# Shaping a nanobody against a Rhodococcus protein

A lone cysteine sits among small and hydrophobic side chains on a helical face of our target, a colicin D immunity protein domain-containing protein from Rhodococcus.

Target sequence: MSAIGRAAEQALIFIPTIEAFVDGRNNADVFEKAYLRLVKRTPGILEREVSEIVNGLFGDVDAYVAEDRLRGDDDLDAGQLLTCATAALVKLRQLSRDG

Starting nanobody: QLQLQESGPGLVKPSETLSLTCTVSGGSTDISGYFWSWIRQPPGKGLEWIGHIIGEKYTEYNPSLENRVTISVDTSKNQFSLKLSSVTAADTAVYYCARLELGPKGKLSIDYRGQGTLVTVSS

Predicted complex (target, then binder):
Amino acid sequence: MSAIGRAAEQALIFIPTIEAFVDGRNNADVFEKAYLRLVKRTPGILEREVSEIVNGLFGDVDAYVAEDRLRGDDDLDAGQLLTCATAALVKLRQLSRDG
Amino acid sequence: QLQLQESGPGLVKPSETLSLTCTVSGGSTDISGYFWSWIRQPPGKGLEWIGHIIGEKYTEYNPSLENRVTISVDTSKNQFSLKLSSVTAADTAVYYCARLELGPKGKLSIDYRGQGTLVTVSS
Repeated sequence: MSAIGRAAEQALIFIPTIEAFVDGRNNADVFEKAYLRLVKRTPGILEREVSEIVNGLFGDVDAYVAEDRLRGDDDLDAGQLLTCATAALVKLRQLSRDG
Repeated sequence: QLQLQESGPGLVKPSETLSLTCTVSGGSTDISGYFWSWIRQPPGKGLEWIGHIIGEKYTEYNPSLENRVTISVDTSKNQFSLKLSSVTAADTAVYYCARLELGPKGKLSIDYRGQGTLVTVSS
């Protein structure tokens, strides 16, 4: 299987979890837990294109703080996390279709 | 070089719908990862983000405007559009279209911006 074919298959692993948040089926707190669990249980070697997207979003999830009073200047609220997740979803969908 | 150009009526009557189009040249609206955005600046005030579209269908709108705003994209014409309904004098502003990119720490930054077009809401 080509590197492009491997990247497309790998992208499909992450899309359902991200899509559920972006489509409003899961809130940010549910998404945070689901995404962290998914990253942990997925094999550690991803094609570069997928890894860059997945690790970028992992950093965004790590910066998410639900409570306003605990959130610093470098932290994300739910709306900012949604923006990050939406960008990741669009990029992963493109990789899954044509790489 | 990517260029953005706003077009549409410069004068809109109160209660009507403000309608603007942004034409993109030197690049494509169907490139993933960019936020196709509308921003405005009322006279003597700062910039106000109106909203954006990414991936041809995912929209986010400023909560203060969201019940009156629609942003859409037409990739066949390489254009994206703003409709703002039920306008009042408070909607008088210079309107800009822009391409935003997601940067570090979840912050959107303007990558390219149009020259702006003044829209006046007046009887």

Every structure and binding verdict here comes from computation, not experiment. Numbering is sequential along each chain rather than by an antibody scheme, and all substitutions are in the binder.

Initially, CDR1's Phe35 rests on target Thr83 and Ala87. In CDR2, Ile54 meets target Ala87 and Val90, Tyr58 covers target Val22, Thr86, Leu89 and Val90, and Glu60 hydrogen-bonds to target Thr83. CDR3 sets Leu102, Lys105 and Leu108 against target Cys84, Asp74 and Thr83, respectively.

1. How does changing phenylalanine 35 to tyrosine, glutamate 60 to asparagine, leucine 102 to glycine and leucine 108 to serine alter recognition? Prediction: it worsens greatly, and the starting design remains the current lead. No reliable pose emerges. Lost hydrophobic contact around target Thr83 and Cys84 may be responsible, but we cannot single out one substitution.

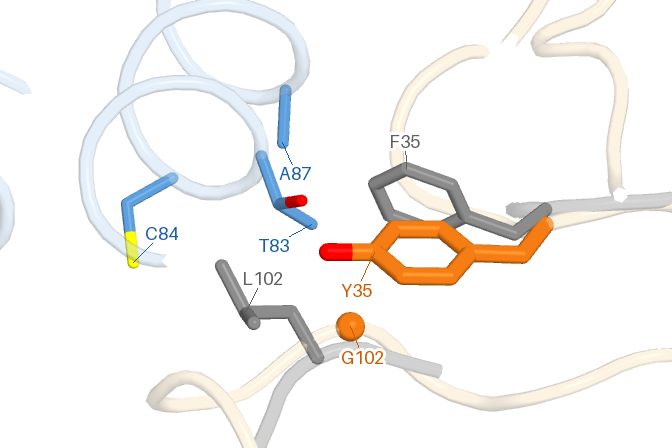
Phenylalanine 35 to tyrosine and leucine 102 to glycine, overlaid on the earlier pose, with old side chains gray, new ones orange, and target Thr83, Cys84 and Ala87 blue. Each close-up shows one of several predicted models, with close polar atoms joined by dashes; the text follows the consensus of the predictions, so the two can differ.

2. How does glutamate 60 to phenylalanine look for binding? Prediction: promising; binding improves, and this mutant becomes the current lead. The hydrogen bond gives way to a ring lying across target Leu82, Thr83 and Thr86. Threonine has a methyl group as well as a hydroxyl, which may explain why a nonpolar partner suits it. Elsewhere, binder Lys105 gains target Leu76 but loses its Asp74 salt bridge, and binder Tyr58 leaves target Leu89.

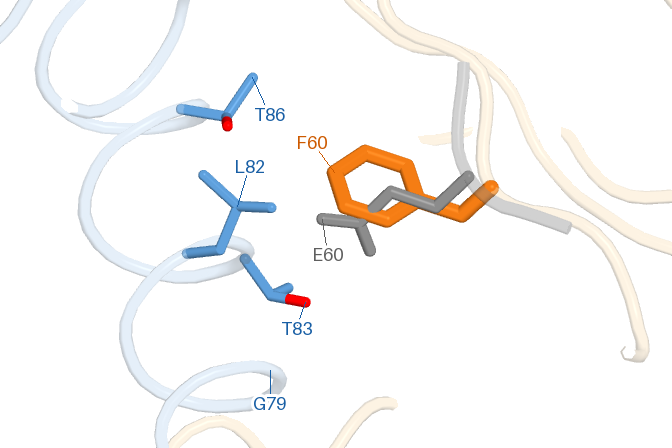
Glutamate 60 to phenylalanine, beside target Gly79, Leu82, Thr83 and Thr86.

3. Please excuse the basic question, but what does leucine 108 to glutamine do to affinity? Prediction: reduces it. Leucine leans on target Thr83, whereas the polar amide only grazes it, suggesting lost hydrophobic cover. Binder Lys105 also shifts from target Asp74 and Leu76 to target Asp60 and Ala63.

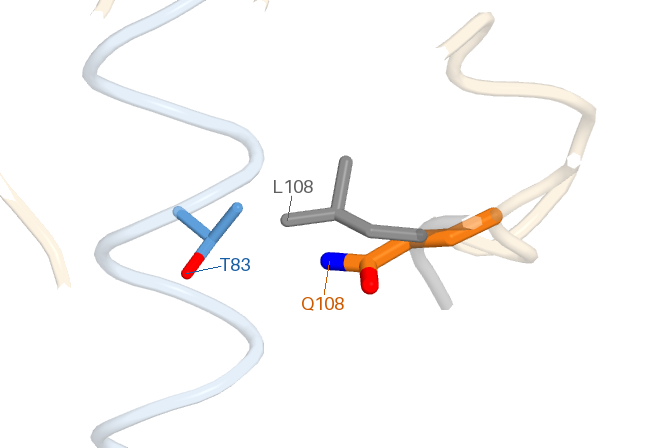
Leucine 108 to glutamine, beside target Thr83.

4. Would serine 32 to glycine, glycine 33 to proline, phenylalanine 60 to lysine and lysine 105 to proline tighten or loosen the grip? Prediction: loosen it severely. The mutant has no convincing placement. It removes the ring covering the target threonines, and the prolines could distort CDR1 and CDR3.

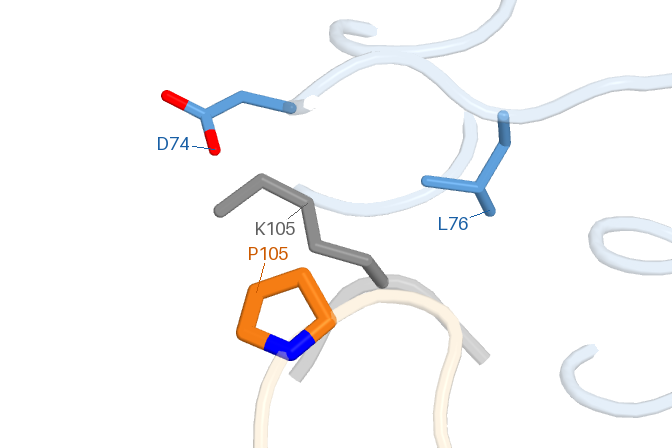
Lysine 105 to proline, overlaid on the earlier pose near target Asp74 and Leu76.

5. How does lysine 105 to arginine alter recognition? Prediction: it is essentially unchanged, so the current lead keeps lysine. Both long, positive side chains lie against target Asp74 and Leu76, apparently doing the same job.

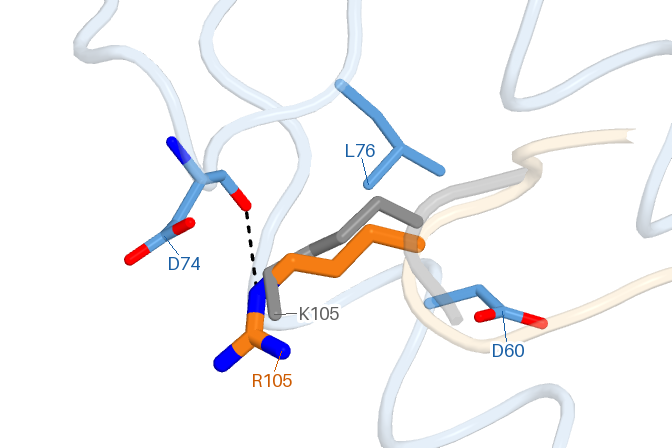
Lysine 105 to arginine, with target Asp60, Asp74 and Leu76.

6. How do serine 32 to threonine, isoleucine 54 to phenylalanine, glycine 55 to tyrosine and tyrosine 58 to phenylalanine look for binding? Prediction: very poor; binding deteriorates sharply. With the pose uncertain, we can only suspect crowding near target Ala87 and Val90. Phenylalanine also lacks the hydroxyl of binder Tyr58, which in the current lead hydrogen-bonds to target Arg93.

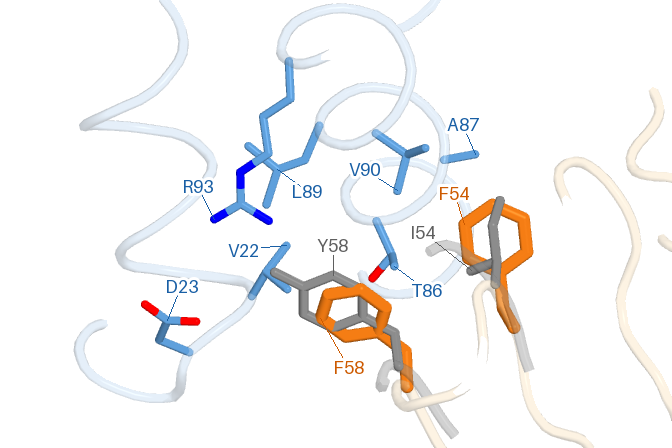
Tyrosine 58 and isoleucine 54 each to phenylalanine, with target Val22, Asp23, Thr86, Ala87, Leu89, Val90 and Arg93.

7. What does lysine 105 to tyrosine do to affinity? Prediction: reduces it. The ring still meets target Asp74 and Leu76, so packing partners do not explain the drop. Losing a positive charge beside aspartate might.

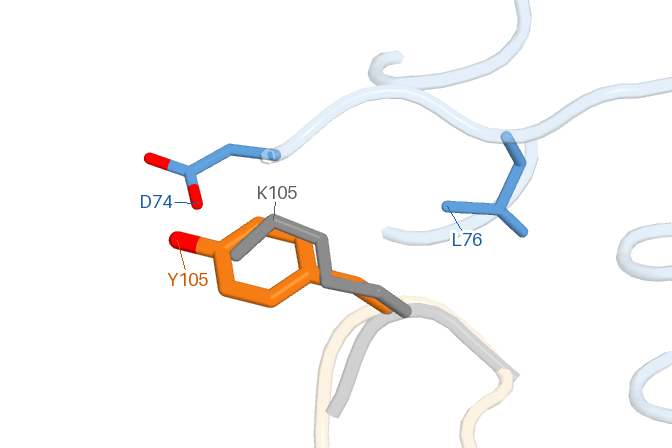
Lysine 105 to tyrosine, beside target Asp74 and Leu76.

8. Would glycine 33 to aspartate, phenylalanine 35 to leucine, tyrosine 58 to leucine and leucine 108 to aspartate tighten or loosen the grip? Prediction: loosen it greatly. No trustworthy complex results. Two interface rings disappear, and a charge replaces the leucine against target Thr83; any of these could contribute.

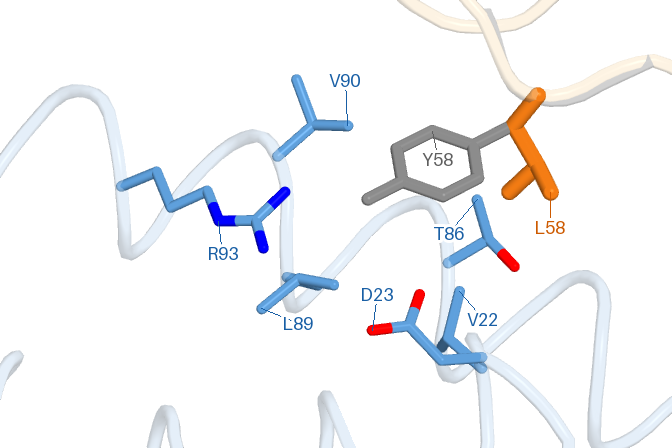
Tyrosine 58 to leucine, overlaid on the earlier pose with target Val22, Asp23, Thr86, Leu89, Val90 and Arg93.

9. How does glycine 106 to alanine alter recognition? Prediction: it improves, and we carry alanine forward. This CDR3 glycine only skims target Leu76, Gln80 and Cys84, while the added methyl settles against Leu76 and may steady the loop. Binder Lys105 trades target Leu76 for a restored Asp74 salt bridge. Binder Ser32 gains target Gln94, although binder Leu108 slips off target Thr83.

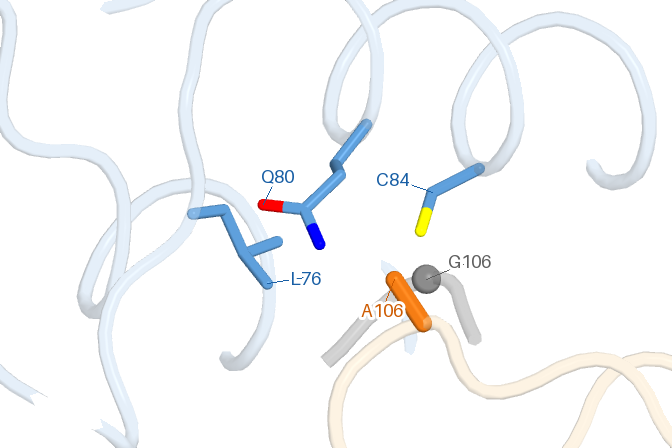
Glycine 106 to alanine, with target Leu76, Gln80 and Cys84.

10. How do serine 32 to leucine, glycine 33 to tyrosine, leucine 102 to tyrosine and alanine 106 to valine look for binding? Prediction: poor, with a large deterioration. The mutant cannot be placed reliably. Every substitution adds bulk, perhaps more than fits against target Leu76, Cys84, Val90 and Gln94.

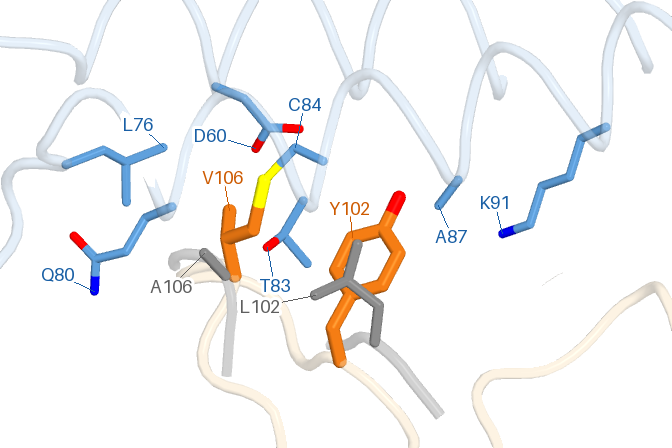
Alanine 106 to valine and leucine 102 to tyrosine, with target Asp60, Leu76, Gln80, Thr83, Cys84, Ala87 and Lys91.

11. What do threonine 29 to valine, glycine 33 to threonine, lysine 57 to glutamate and lysine 105 to arginine do to affinity? Prediction: raise it, and all four enter the current lead. Binder Arg105 preserves the salt bridge to target Asp74, and binder Thr33 merely brushes target Lys91. Neither Val29 nor Glu57 touches the target consistently, but replacing binder Lys57 removes a positive charge near target Arg93. Relieved repulsion is plausible, though no mutant isolates it.

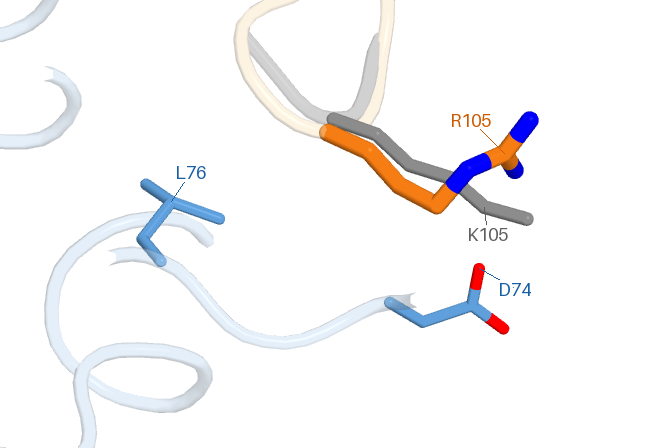
Lysine 105 to arginine, beside target Asp74 and Leu76.

12. Would isoleucine 54 to aspartate tighten or loosen the grip? Prediction: loosen it drastically. Isoleucine sits on target Ala87, whose methyl offers a carboxylate no compensation for shedding water. That cost may explain why no dependable pose appears.

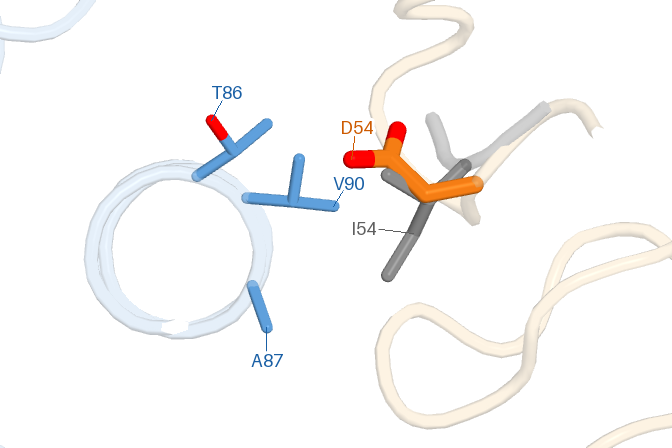
Isoleucine 54 to aspartate, overlaid on the earlier pose near target Thr86, Ala87 and Val90.

13. How does phenylalanine 60 to asparagine alter recognition? Prediction: it worsens. The ring covers target Thr83 and Thr86, whereas the short amide finds no lasting partner. Binder Tyr58 regains target Leu89, apparently too little to compensate.

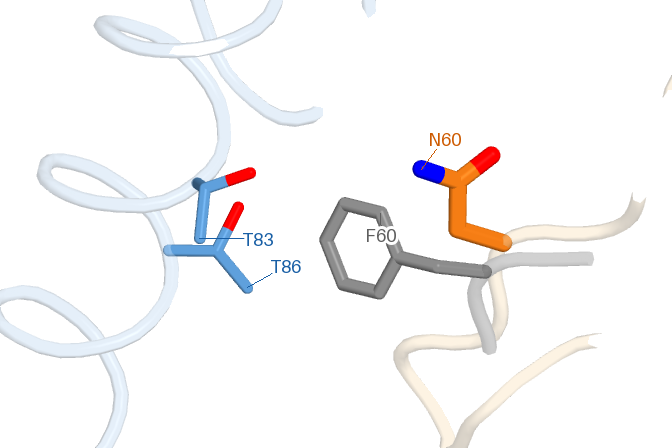
Phenylalanine 60 to asparagine, beside target Thr83 and Thr86.

14. How does tyrosine 58 to leucine look for binding? Prediction: very poor; binding falls steeply. Leucine retains target Val22 and Thr86 but loses Val90 and the Arg93 hydrogen bond. Binder Ile54 also leaves target Ala87, and binder Phe60 leaves target Thr83 as binder Leu108 returns to it. Tyrosine may therefore help seat all of CDR2.

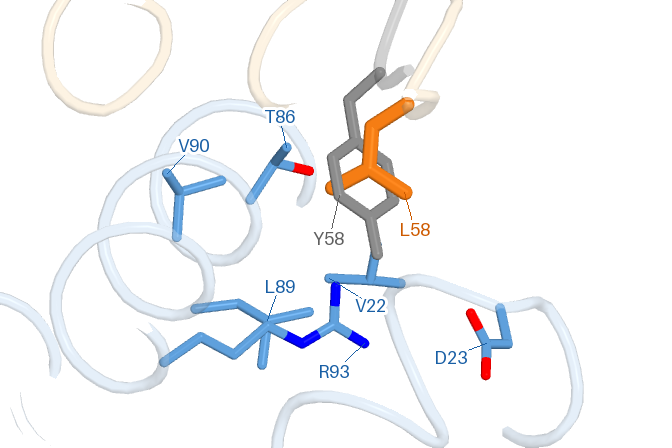
Tyrosine 58 to leucine, with target Val22, Asp23, Thr86, Leu89, Val90 and Arg93.

15. What does phenylalanine 60 to glutamine do to affinity? Prediction: lowers it. Glutamine hydrogen-bonds to target Thr83, as the original glutamate does, and binder Tyr58 picks up target Leu89. Even so, the ring's packing seems worth more than a bond that water could equally supply.

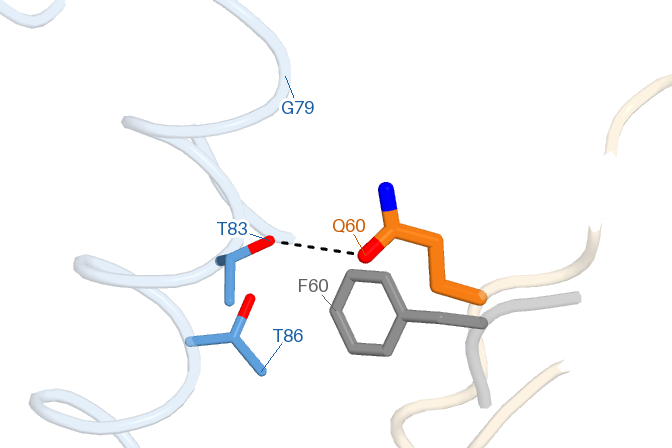
Phenylalanine 60 to glutamine, with target Gly79, Thr83 and Thr86.

16. Would alanine 106 to tyrosine tighten or loosen the grip? Prediction: loosen it. Tyrosine keeps target Leu76 and Gln80 and adds Thr83 and Cys84. However, binder Arg105 abandons its salt bridge with target Asp74, moving to target Asp60 and Ala63. The extra contact seems to come at the price of displacing a useful neighbour.

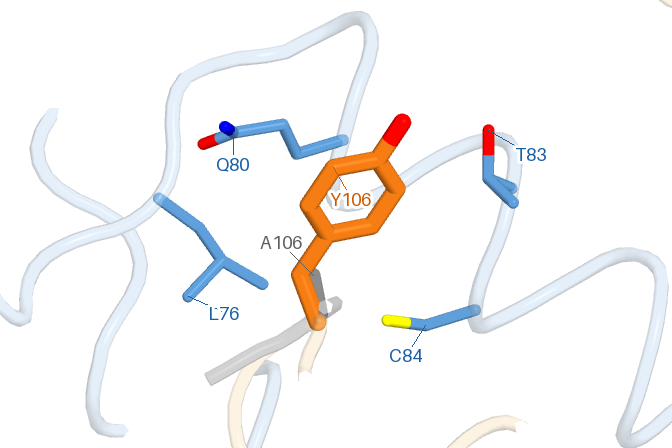
Alanine 106 to tyrosine, with target Leu76, Gln80, Thr83 and Cys84.

17. How does tyrosine 58 to glutamine alter recognition? Prediction: it becomes far worse. No credible pose remains. Glutamine can form hydrogen bonds, but presumably cannot replace a broad ring over target Val22, Thr86 and Val90.

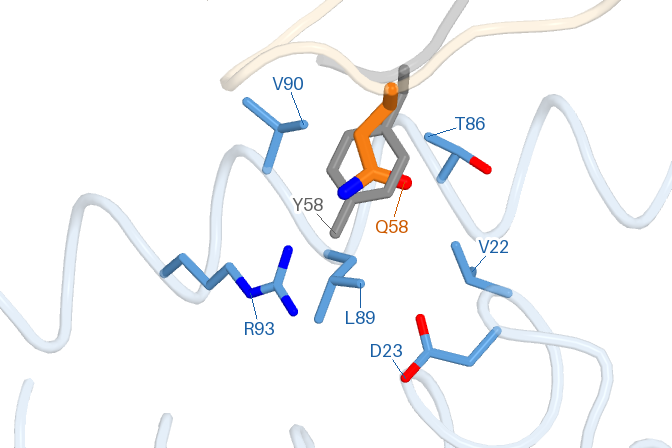
Tyrosine 58 to glutamine, with target Val22, Asp23, Thr86, Leu89, Val90 and Arg93.

18. How does leucine 102 to glutamine look for binding? Prediction: poor; binding deteriorates greatly. Leucine nestles against target Cys84, while glutamine makes only glancing contact with target Asp60, Cys84 and Ala87. An unpaired cysteine is fairly hydrophobic and probably prefers the hydrocarbon.

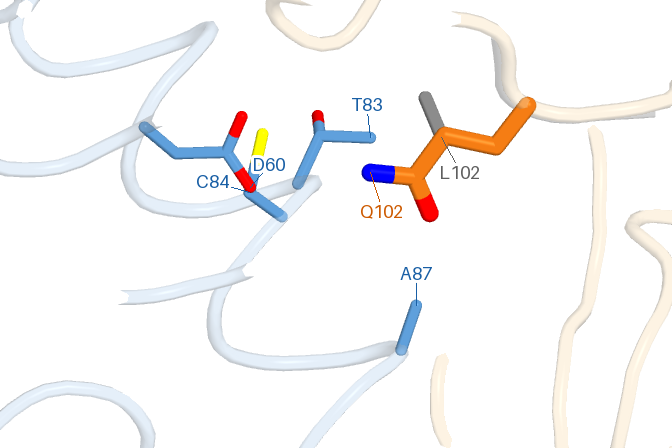
Leucine 102 to glutamine, with target Asp60, Thr83, Cys84 and Ala87.

The best design is mutant 11, with a confidently modelled interface and far better predicted binding than the start. It carries the new residues Val29, Thr33, Glu57, Phe60, Arg105 and Ala106.

Final sequence: QLQLQESGPGLVKPSETLSLTCTVSGGSVDISTYFWSWIRQPPGKGLEWIGHIIGEEYTFYNPSLENRVTISVDTSKNQFSLKLSSVTAADTAVYYCARLELGPRAKLSIDYRGQGTLVTVSS

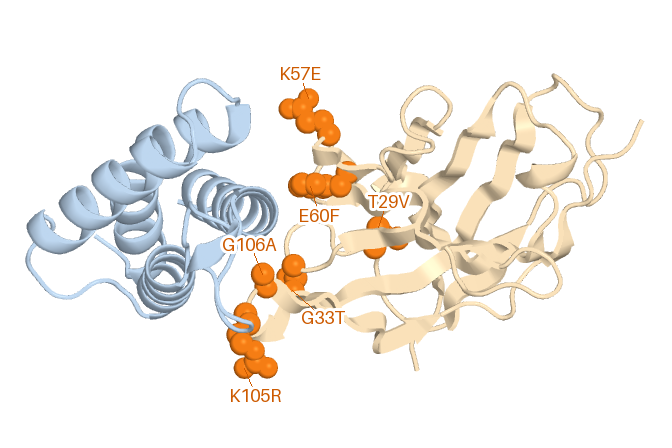
The final complex, with the target pale blue, the binder pale orange and side chains that differ from the start as orange spheres.

So what does this target want from a binder? The predictions favor nonpolar cover along its helical face: binder Leu102 on target Cys84, Ile54 on target Ala87, Phe60 across target Thr83 and Thr86, and Tyr58 over target Val22, Thr86 and Val90, hydrogen-bonded to Arg93. Binder Phe35 joins this surface, although it is never substituted alone. Beside the target's loop, they favor lysine or arginine at binder position 105 for target Asp74, and a small alanine at 106 for target Leu76.

They disfavor the polar replacements tried at binder positions 54, 60, 102 and 108, losing tyrosine at 58, and introducing it at 105 or 106, even where it touches more of the target.